The target is horse seminal plasma protein HSP-1.

Target sequence: DLQTTGADHSATVNPDQQLIMTKHSATVTPENKCVFPFNYRGYRYYDCTRTDSFYRWCSLTGTYSGSWKYCAATDYAKCAFPFVYRGQTYDRCTTDGSLFRISWCSVTPNYDHHGAWKYC

Starting binder: NVFERFVEKHRKVVERYQKSNSREARRALEEFIDMAEMVGESNPDASDEEIERMMEKLYRILMKYLAENAGDLLPFQ

Modelled complex:
Amino acid sequence: DLQTTGADHSATVNPDQQLIMTKHSATVTPENKCVFPFNYRGYRYYDCTRTDSFYRWCSLTGTYSGSWKYCAATDYAKCAFPFVYRGQTYDRCTTDGSLFRISWCSVTPNYDHHGAWKYC
Amino acid sequence: NVFERFVEKHRKVVERYQKSNSREARRALEEFIDMAEMVGESNPDASDEEIERMMEKLYRILMKYLAENAGDLLPFQ
């Protein structure tokens, strides 16, 4: 991370200049892995979030305590199939309800409860 | 950058819908912000004004979607 990162994501984010691209030999360590779900400022997150940030980030602990990272493509949660959306069961990605008609899936078995989703 | 200024310009809408009880509104907001970010990244030769106009078109699409799904999705006056 940048020198100014890791301590308090919510108060200081200006993310357009502060993305750190940390390269290891394609190995992700447990200390550098998003933890889902995580709790942050009274809300529970099942995937990366833009809360208090222009860019998506995640906590590295189950309750946010200052350890976080910006999300790379491999950090997002996985589709949970089957999932429930508007009371119907989906075994695959859907465009139903999407603003731009983009294919998406729930990252929990019950989208109607958690509202956590990703693009397919 | 243009994307960050644009999001800040619409901060009230972003904050309201980011924590909305409506999952439809939250997803629509996230799609809007994602698309605005992409527009900024994908148009290196466009002026800031052109990029902002494209982002404002996305904002109008979001507002129309929220109006069409009106129930509890839109801010009430």
């Amino acid at each position: 991370d940048l020198q100014t990162t890791g301590a308090d994501h919510s108060a200081t984010v200006n993310p357009d200049q502060q993305l750190i691209m940390t390269k290891h030999s394609a190995t992700v360590t447990p200390e550098n892995k998003c933890v889902f779900p995580f709790n942050y400022r009274g809300y529970r997150y099942y995937d990366c979030t833009r809360t208090d940030s222009f860019y998506r980030w995640c906590s590295l602990t189950g309750t946010y305590s200052g350890s976080w990272k910006y999300c790379a493509a491999t950090d997002y949660a996985k589709c949970a199939f089957p999932f429930v959306y508007r009371g119907q069961t989906y075994d695959r990605c859907t465009t139903d309800g999407s603003l731009f008609r983009i294919s998406w899936c729930s990252v929990t078995p019950n989208y109607d409860h958690h509202g956590a989703w990703k693009y397919c | 950058n243009v994307f960050e200024r644009f999001v800040e310009k619409h901060r009230k809408v972003v904050e309201r819908y980011q924590k909305s009880n409506s999952r439809e509104a939250r997803r629509a907001l996230e799609e809007f912000i994602d698309m605005a970010e992409m527009v900024g990244e994908s148009n290196p030769d466009a002026s800031d004004e052109e990029i902002e106009r494209m982002m404002e078109k996305l904002y109008r699409i979001l507002m129309k979607y929220l109006a069409e799904n009106a129930g509890d999705l839109l801010p009430f006056q």

All structures and binding changes here are computed predictions, not measurements.

The first mutant changes Glu30 to Leu and Asp34 to Met in the starting binder, which is the baseline until a mutant beats it. Both acids form salt bridges with target Arg56, and Asp34 also with Arg50. With these edits, the binder is predicted to bind far less tightly. Both replacements lie against target Tyr119, but the salt bridges vanish and the binder shifts, suggesting that the arginines need a countercharge.

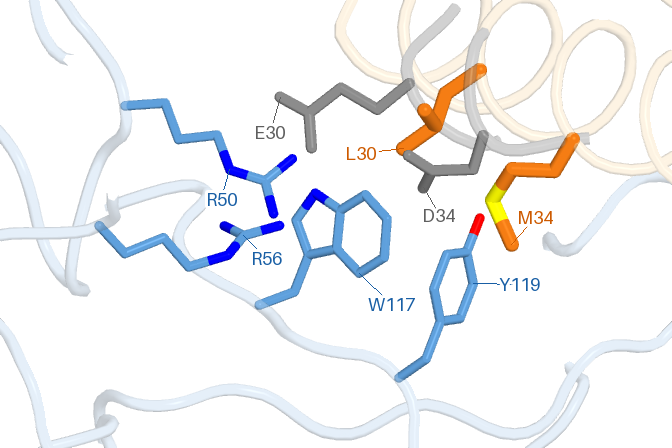
Glu30 to Leu and Asp34 to Met (old side chains gray, new orange), with target Arg50, Arg56, Trp117 and Tyr119 in blue. Throughout, dashed lines are the polar contacts of just the one model drawn; the text counts only contacts that most of the models share.

Arg23 to Gln and Arg27 to Val replace two residues that hydrogen-bond to target Tyr111; Arg27 also bonds to Tyr85 and the Gly97 backbone. The prediction in short: worse binding. Gln23 still touches target Tyr111 and Val27 touches Trp117, but Arg27's hydrogen bonds are gone, a plausible cost.

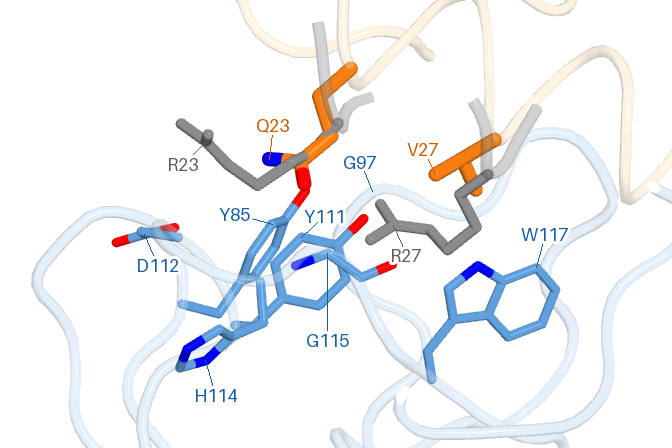
Arg23 to Gln and Arg27 to Val, with target Tyr85, Tyr111 and Trp117.

The next mutant combines Glu4 to Trp, Arg26 to Ala and Met35 to Val. On the target, Glu4 contacts Phe54 and Tyr55, Arg26 grazes His114, and Met35 touches Phe100. Against the baseline, these edits lower predicted affinity. Val35 keeps its partner, but the binder moves, bringing Trp4 and Ala26 to the target's N-terminal stretch. Losing the Phe54 and Tyr55 contacts may be responsible.

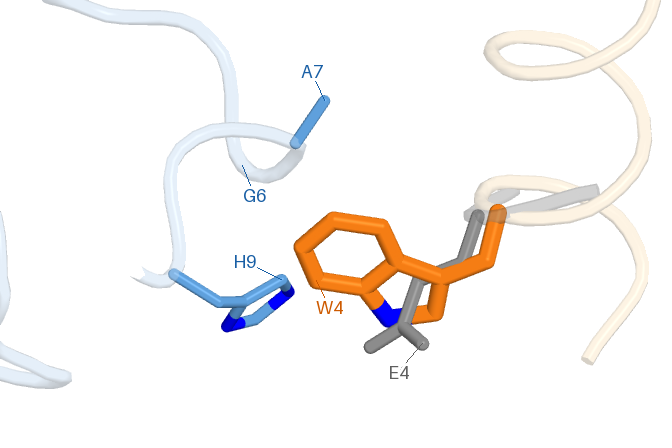
Glu4 to Trp, with target Gly6, Ala7 and His9, the old binder overlaid on the new pose.

Glu37 to Gln comes with Ile61 to Ser. Glu37 forms a salt bridge with target Arg50, and Ile61 rests on target Leu99 and Phe100. What this mutant does to modelled binding is essentially nothing. Gln37 hydrogen-bonds to Arg50 and Ser61 still touches Phe100, so the charge at 37 seems dispensable.

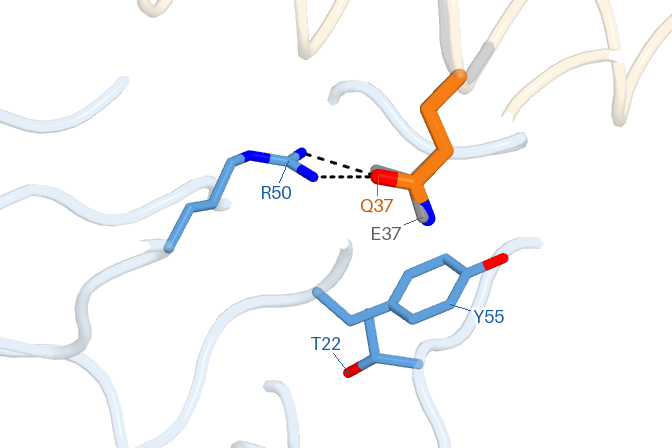
Glu37 to Gln, with target Arg50 and Tyr55.

Glu24 to Tyr is paired with Met35 to Asp. Glu24 hydrogen-bonds to target Tyr85 and forms a salt bridge with Arg86, while Met35 lies against target Phe100. With this pair, the binder is expected to bind much less tightly. Tyr24 only skims its predecessor's partners, and Asp35 puts a charge against the nonpolar Phe100 ring. Either could hurt.

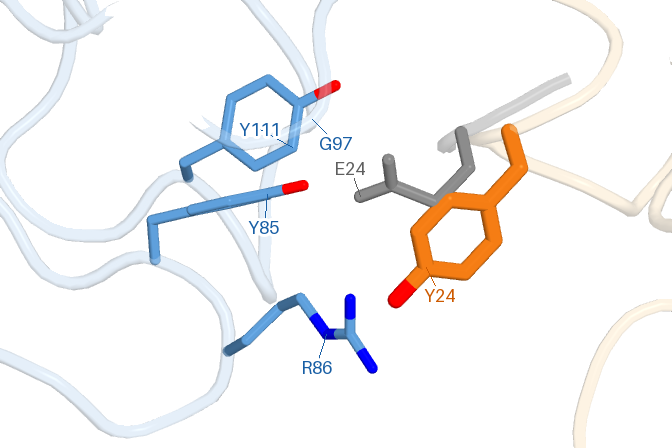
Glu24 to Tyr, with target Tyr85 and Arg86.

Glu24 to Val, Arg27 to Val and Phe32 to Leu replace two hydrogen-bond partners of target Tyr85 and a ring that grazes target Leu99 and Phe100. The short version: far worse predicted binding. The binder cannot be placed reliably, so blaming the lost polar bonds is only an inference.

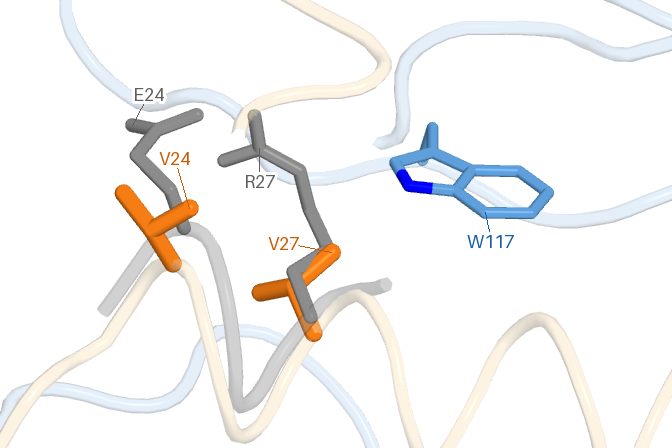
Glu24 to Val and Arg27 to Val, with target Trp117.

Another mutant takes Glu24 to Leu, Arg26 to Tyr and Phe32 to Asn. Of these, only Glu24 makes substantial contact, with target Tyr85 and Arg86. Relative to the baseline, computed affinity drops sharply. No dependable arrangement emerges to explain why, though removing the acid may contribute.

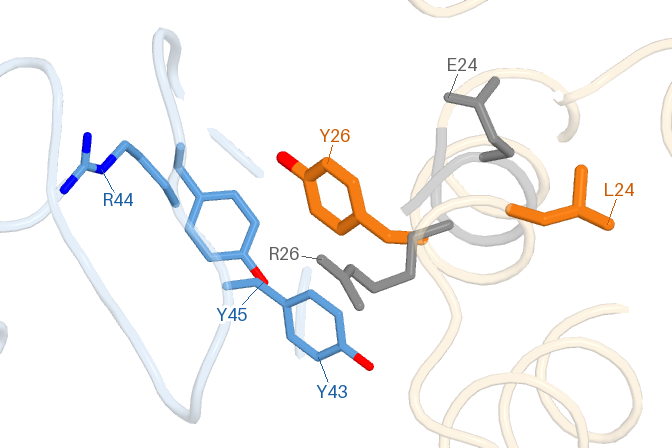
Glu24 to Leu and Arg26 to Tyr, with target Tyr43, Arg44 and Tyr45.

Asp34 to Phe accompanies Leu62 to Trp. Asp34 bonds to target Arg50, Arg56 and Tyr119, whereas Leu62 hardly reaches target Leu99. The effect on predicted binding is to reduce it greatly. The new contacts are uncertain, but a bulky, uncharged ring at 34 probably suits the two arginines poorly.

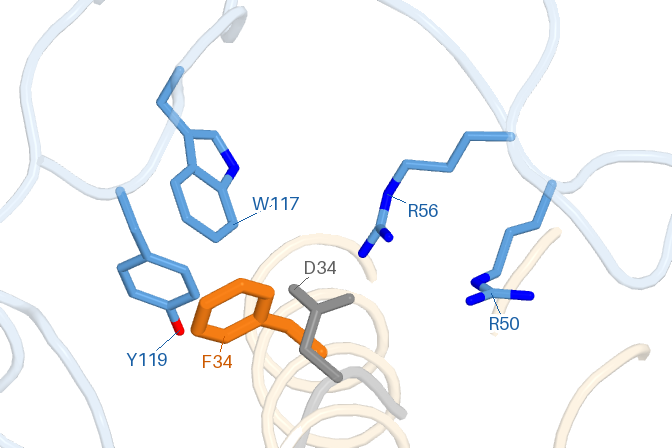
Asp34 to Phe, with target Arg50, Arg56 and Tyr119.

Next come Arg27 to Phe and Ile33 to Trp. Besides its hydrogen bonds, Arg27 lies against target Trp104 and Trp117; Ile33 touches target Arg50. With both edits, the modelled binder holds less tightly. In a shifted pose, Trp33 meets target Arg50 and Phe54. Phe27 keeps the tryptophans but makes no hydrogen bonds, suggesting that packing alone is insufficient there.

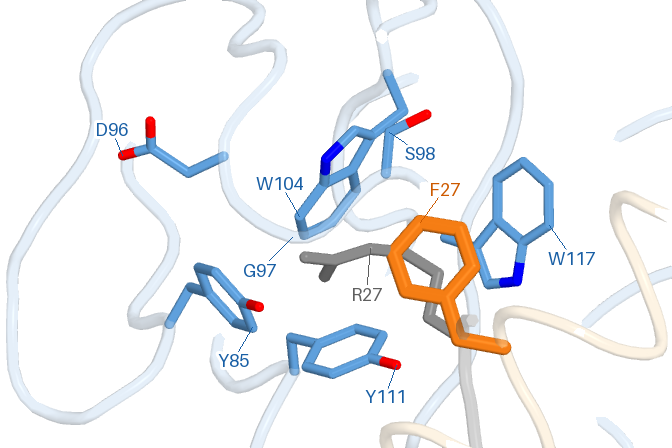
Arg27 to Phe, with target Trp104, Tyr111 and Trp117.

Arg23 to Pro is combined with Ile33 to Leu. Arg23 sits against target Tyr111, Asp112 and Gly115, and Ile33 against target Arg50. In brief: better predicted binding, making this the baseline. Both replacements keep those neighbours, while binder Arg26 gains a bond to the target's His114 backbone and binder Glu30 a salt bridge to Arg50. Proline may steady this end of the second helix, though neither edit is tested alone.

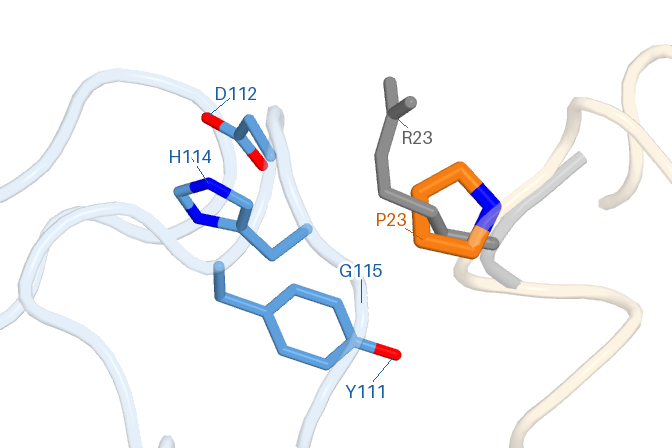
Arg23 to Pro, with target Tyr111, Asp112 and Gly115.

Glu8 to Arg and Glu24 to Asp follow. Glu8 brushes target Phe54, and Glu24 holds target Tyr85 and Arg86. Compared with the baseline, the edits raise predicted affinity, and both carry forward. Asp24 keeps the same bonds with a shorter side chain. Arg8 settles against Phe54, possibly helped by the attraction between a cation and an aromatic ring.

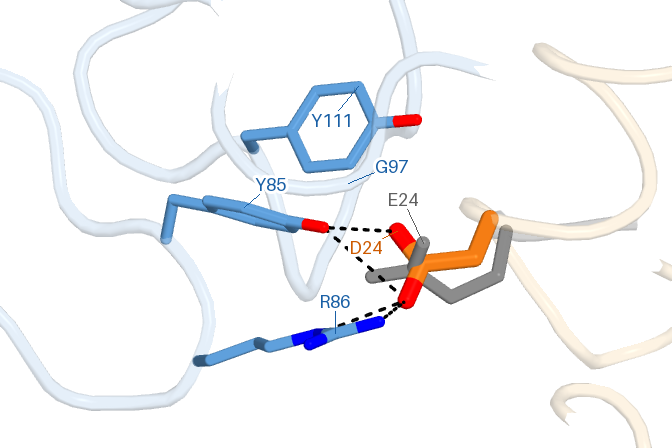
Glu24 to Asp, with target Tyr85 and Arg86.

Arg27 to Phe returns, now with Ala28 to Leu. Arg27 bonds to target Tyr85, Gly97 and Tyr111, and Ala28 just reaches target Leu99. What this mutant does to computed binding is weaken it. Leu28 adds little contact, and Phe27 nestles among target Trp104, Tyr111 and Trp117 without hydrogen bonds, again a likely cost.

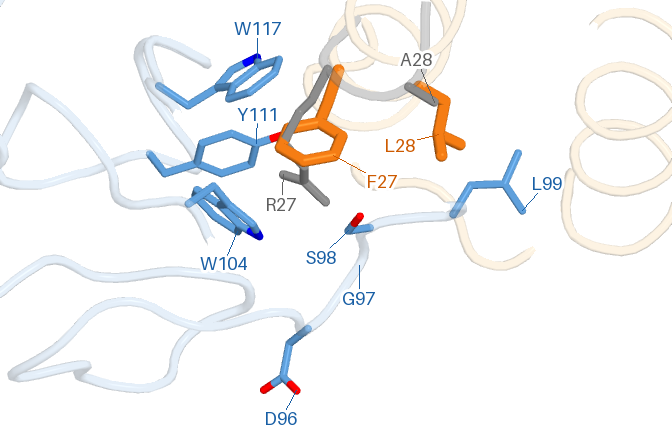
Arg27 to Phe and Ala28 to Leu, with target Leu99, Trp104, Tyr111 and Trp117.

The next edits are Arg27 to Gln, Glu37 to Gln and Leu73 to Lys. Arg27 has the bonds just described, Glu37 pairs with target Arg50, and Leu73, in a loop, has no consistent partner. With these, the binder is predicted to bind slightly more tightly and becomes the baseline. Gln27 retains target Trp104, Trp117 and the Tyr111 bond, Gln37 hydrogen-bonds to Arg50, and Lys73 finds no lasting contact. These contacts do not explain the small gain.

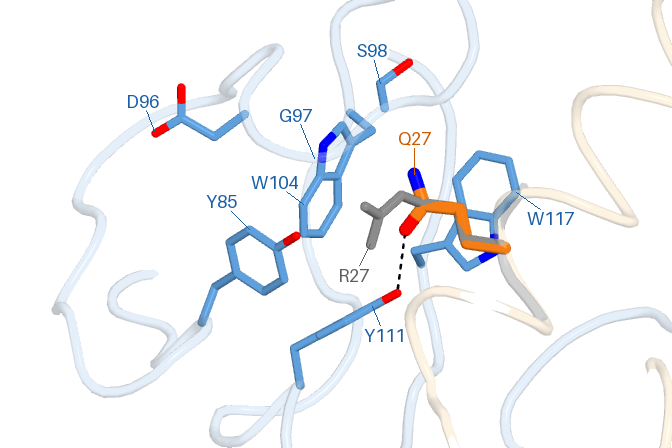
Arg27 to Gln, with target Trp104, Tyr111 and Trp117.

Gln27 to Trp and Leu33 to Ser replace residues touching target Tyr111 and Arg50, respectively. The forecast in short: much worse binding. The model settles on no trustworthy placement. Tryptophan may crowd the aromatic site, and serine may be too small to cover Arg50.

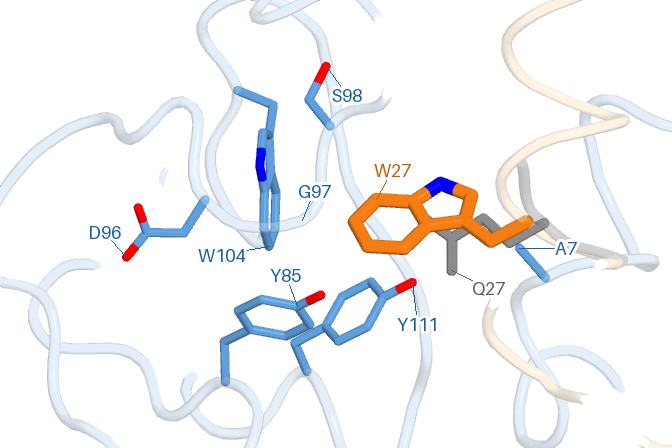
Gln27 to Trp, with target Tyr85, Trp104 and Tyr111.

Pro23 to Lys and Gln27 to Arg alter two hydrogen-bond partners of target Tyr111. Together they keep predicted affinity about at baseline, and neither is retained. Lys23 makes the same backbone bond and packing as proline, and Arg27 regains target Tyr85 and Gly97. Those extra bonds apparently bring no net benefit in this combination.

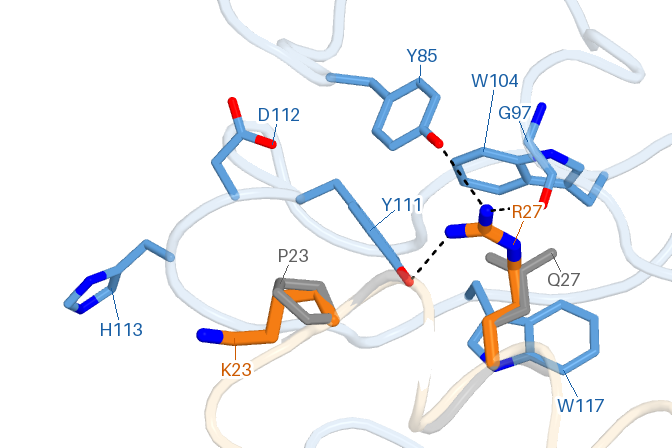
Pro23 to Lys and Gln27 to Arg, with target Tyr85, Gly97 and Tyr111.

Gln27 to Arg and Gln37 to Glu are joined by Glu56 to Arg. The glutamines bond to target Tyr111 and Arg50, respectively; binder Glu56 has no regular target contact. What this does to expected binding is next to nothing, so the baseline stands. Arg27 recovers its wider bonding and Glu37 its salt bridge, suggesting that either residue serves at each position.

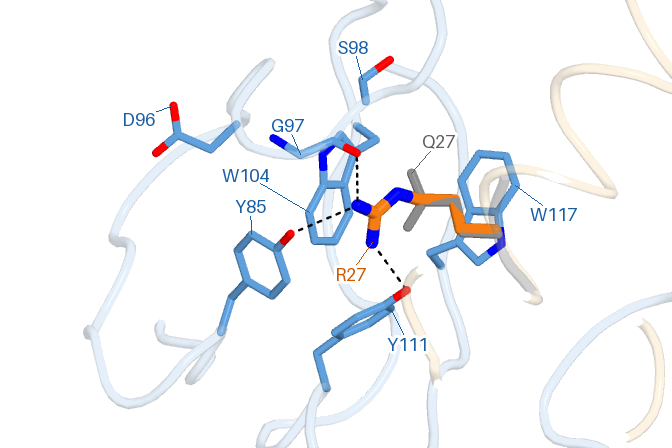
Gln27 to Arg, with target Tyr85, Gly97 and Tyr111.

Asp24 to Met and Gln27 to Val replace the partner of target Tyr85 and Arg86 and a partner of target Tyr111. With them, the binder is predicted to bind far less tightly. Met24 has no stable hold, Val27 touches Tyr111 without bonding, and binder Pro23 loses that tyrosine too. The polar pair probably helps anchor this end of the helix.

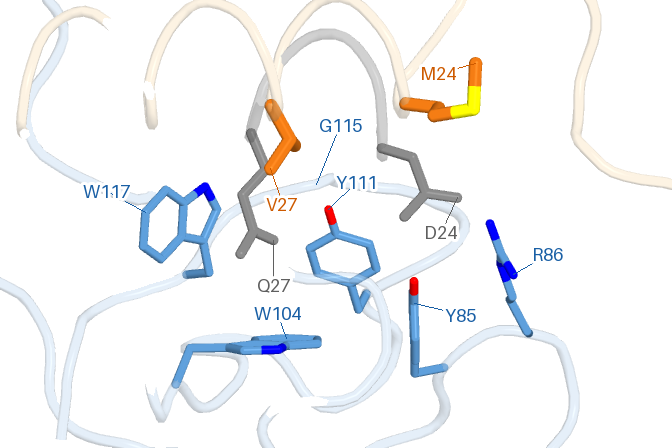
Asp24 to Met and Gln27 to Val, with target Tyr85, Arg86 and Tyr111.

The best design carries Glu8 to Arg, Arg23 to Pro, Glu24 to Asp, Arg27 to Gln, Ile33 to Leu, Glu37 to Gln and Leu73 to Lys. Its interface is modelled with confidence, and its predicted binding is far better than the starting binder's.

Final sequence: NVFERFVRKHRKVVERYQKSNSPDARQALEEFLDMAQMVGESNPDASDEEIERMMEKLYRILMKYLAENAGDKLPFQ

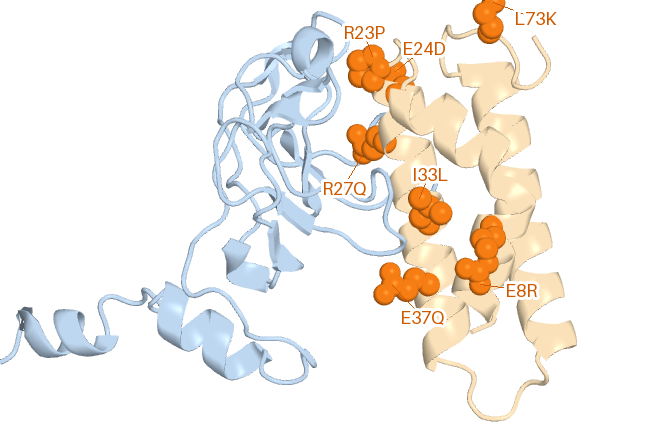
The final complex, with the target pale blue, the binder pale orange and the changed side chains as orange spheres.

Because edits always come in groups, single-position preferences are inferences. The predictions favor a polar face on the binder's second helix: Asp or Glu at 24 for target Tyr85 and Arg86, acids at 30 and 34 for the target's Arg50 and Arg56 patch, and Gln or Arg at 27 to bond with target Tyr111 while lying against Trp104 and Trp117. Binder Glu31, never edited, bonds to target Ser98 and the adjoining backbone.

Around this core, the favored design covers target Leu99 and Phe100 with largely nonpolar side chains at 35, 58, 61 and 65, rests Leu33 on target Arg50, and sets its first helix, including Arg8, against the target's Phe54 and Tyr55 patch. Pro or Lys appears acceptable at 23, and Glu or Gln at 37. The predictions disfavor trading the polar groups at 24, 27, 30 or 34 for hydrophobic or aromatic ones, even where the facing target surface is rich in aromatic rings.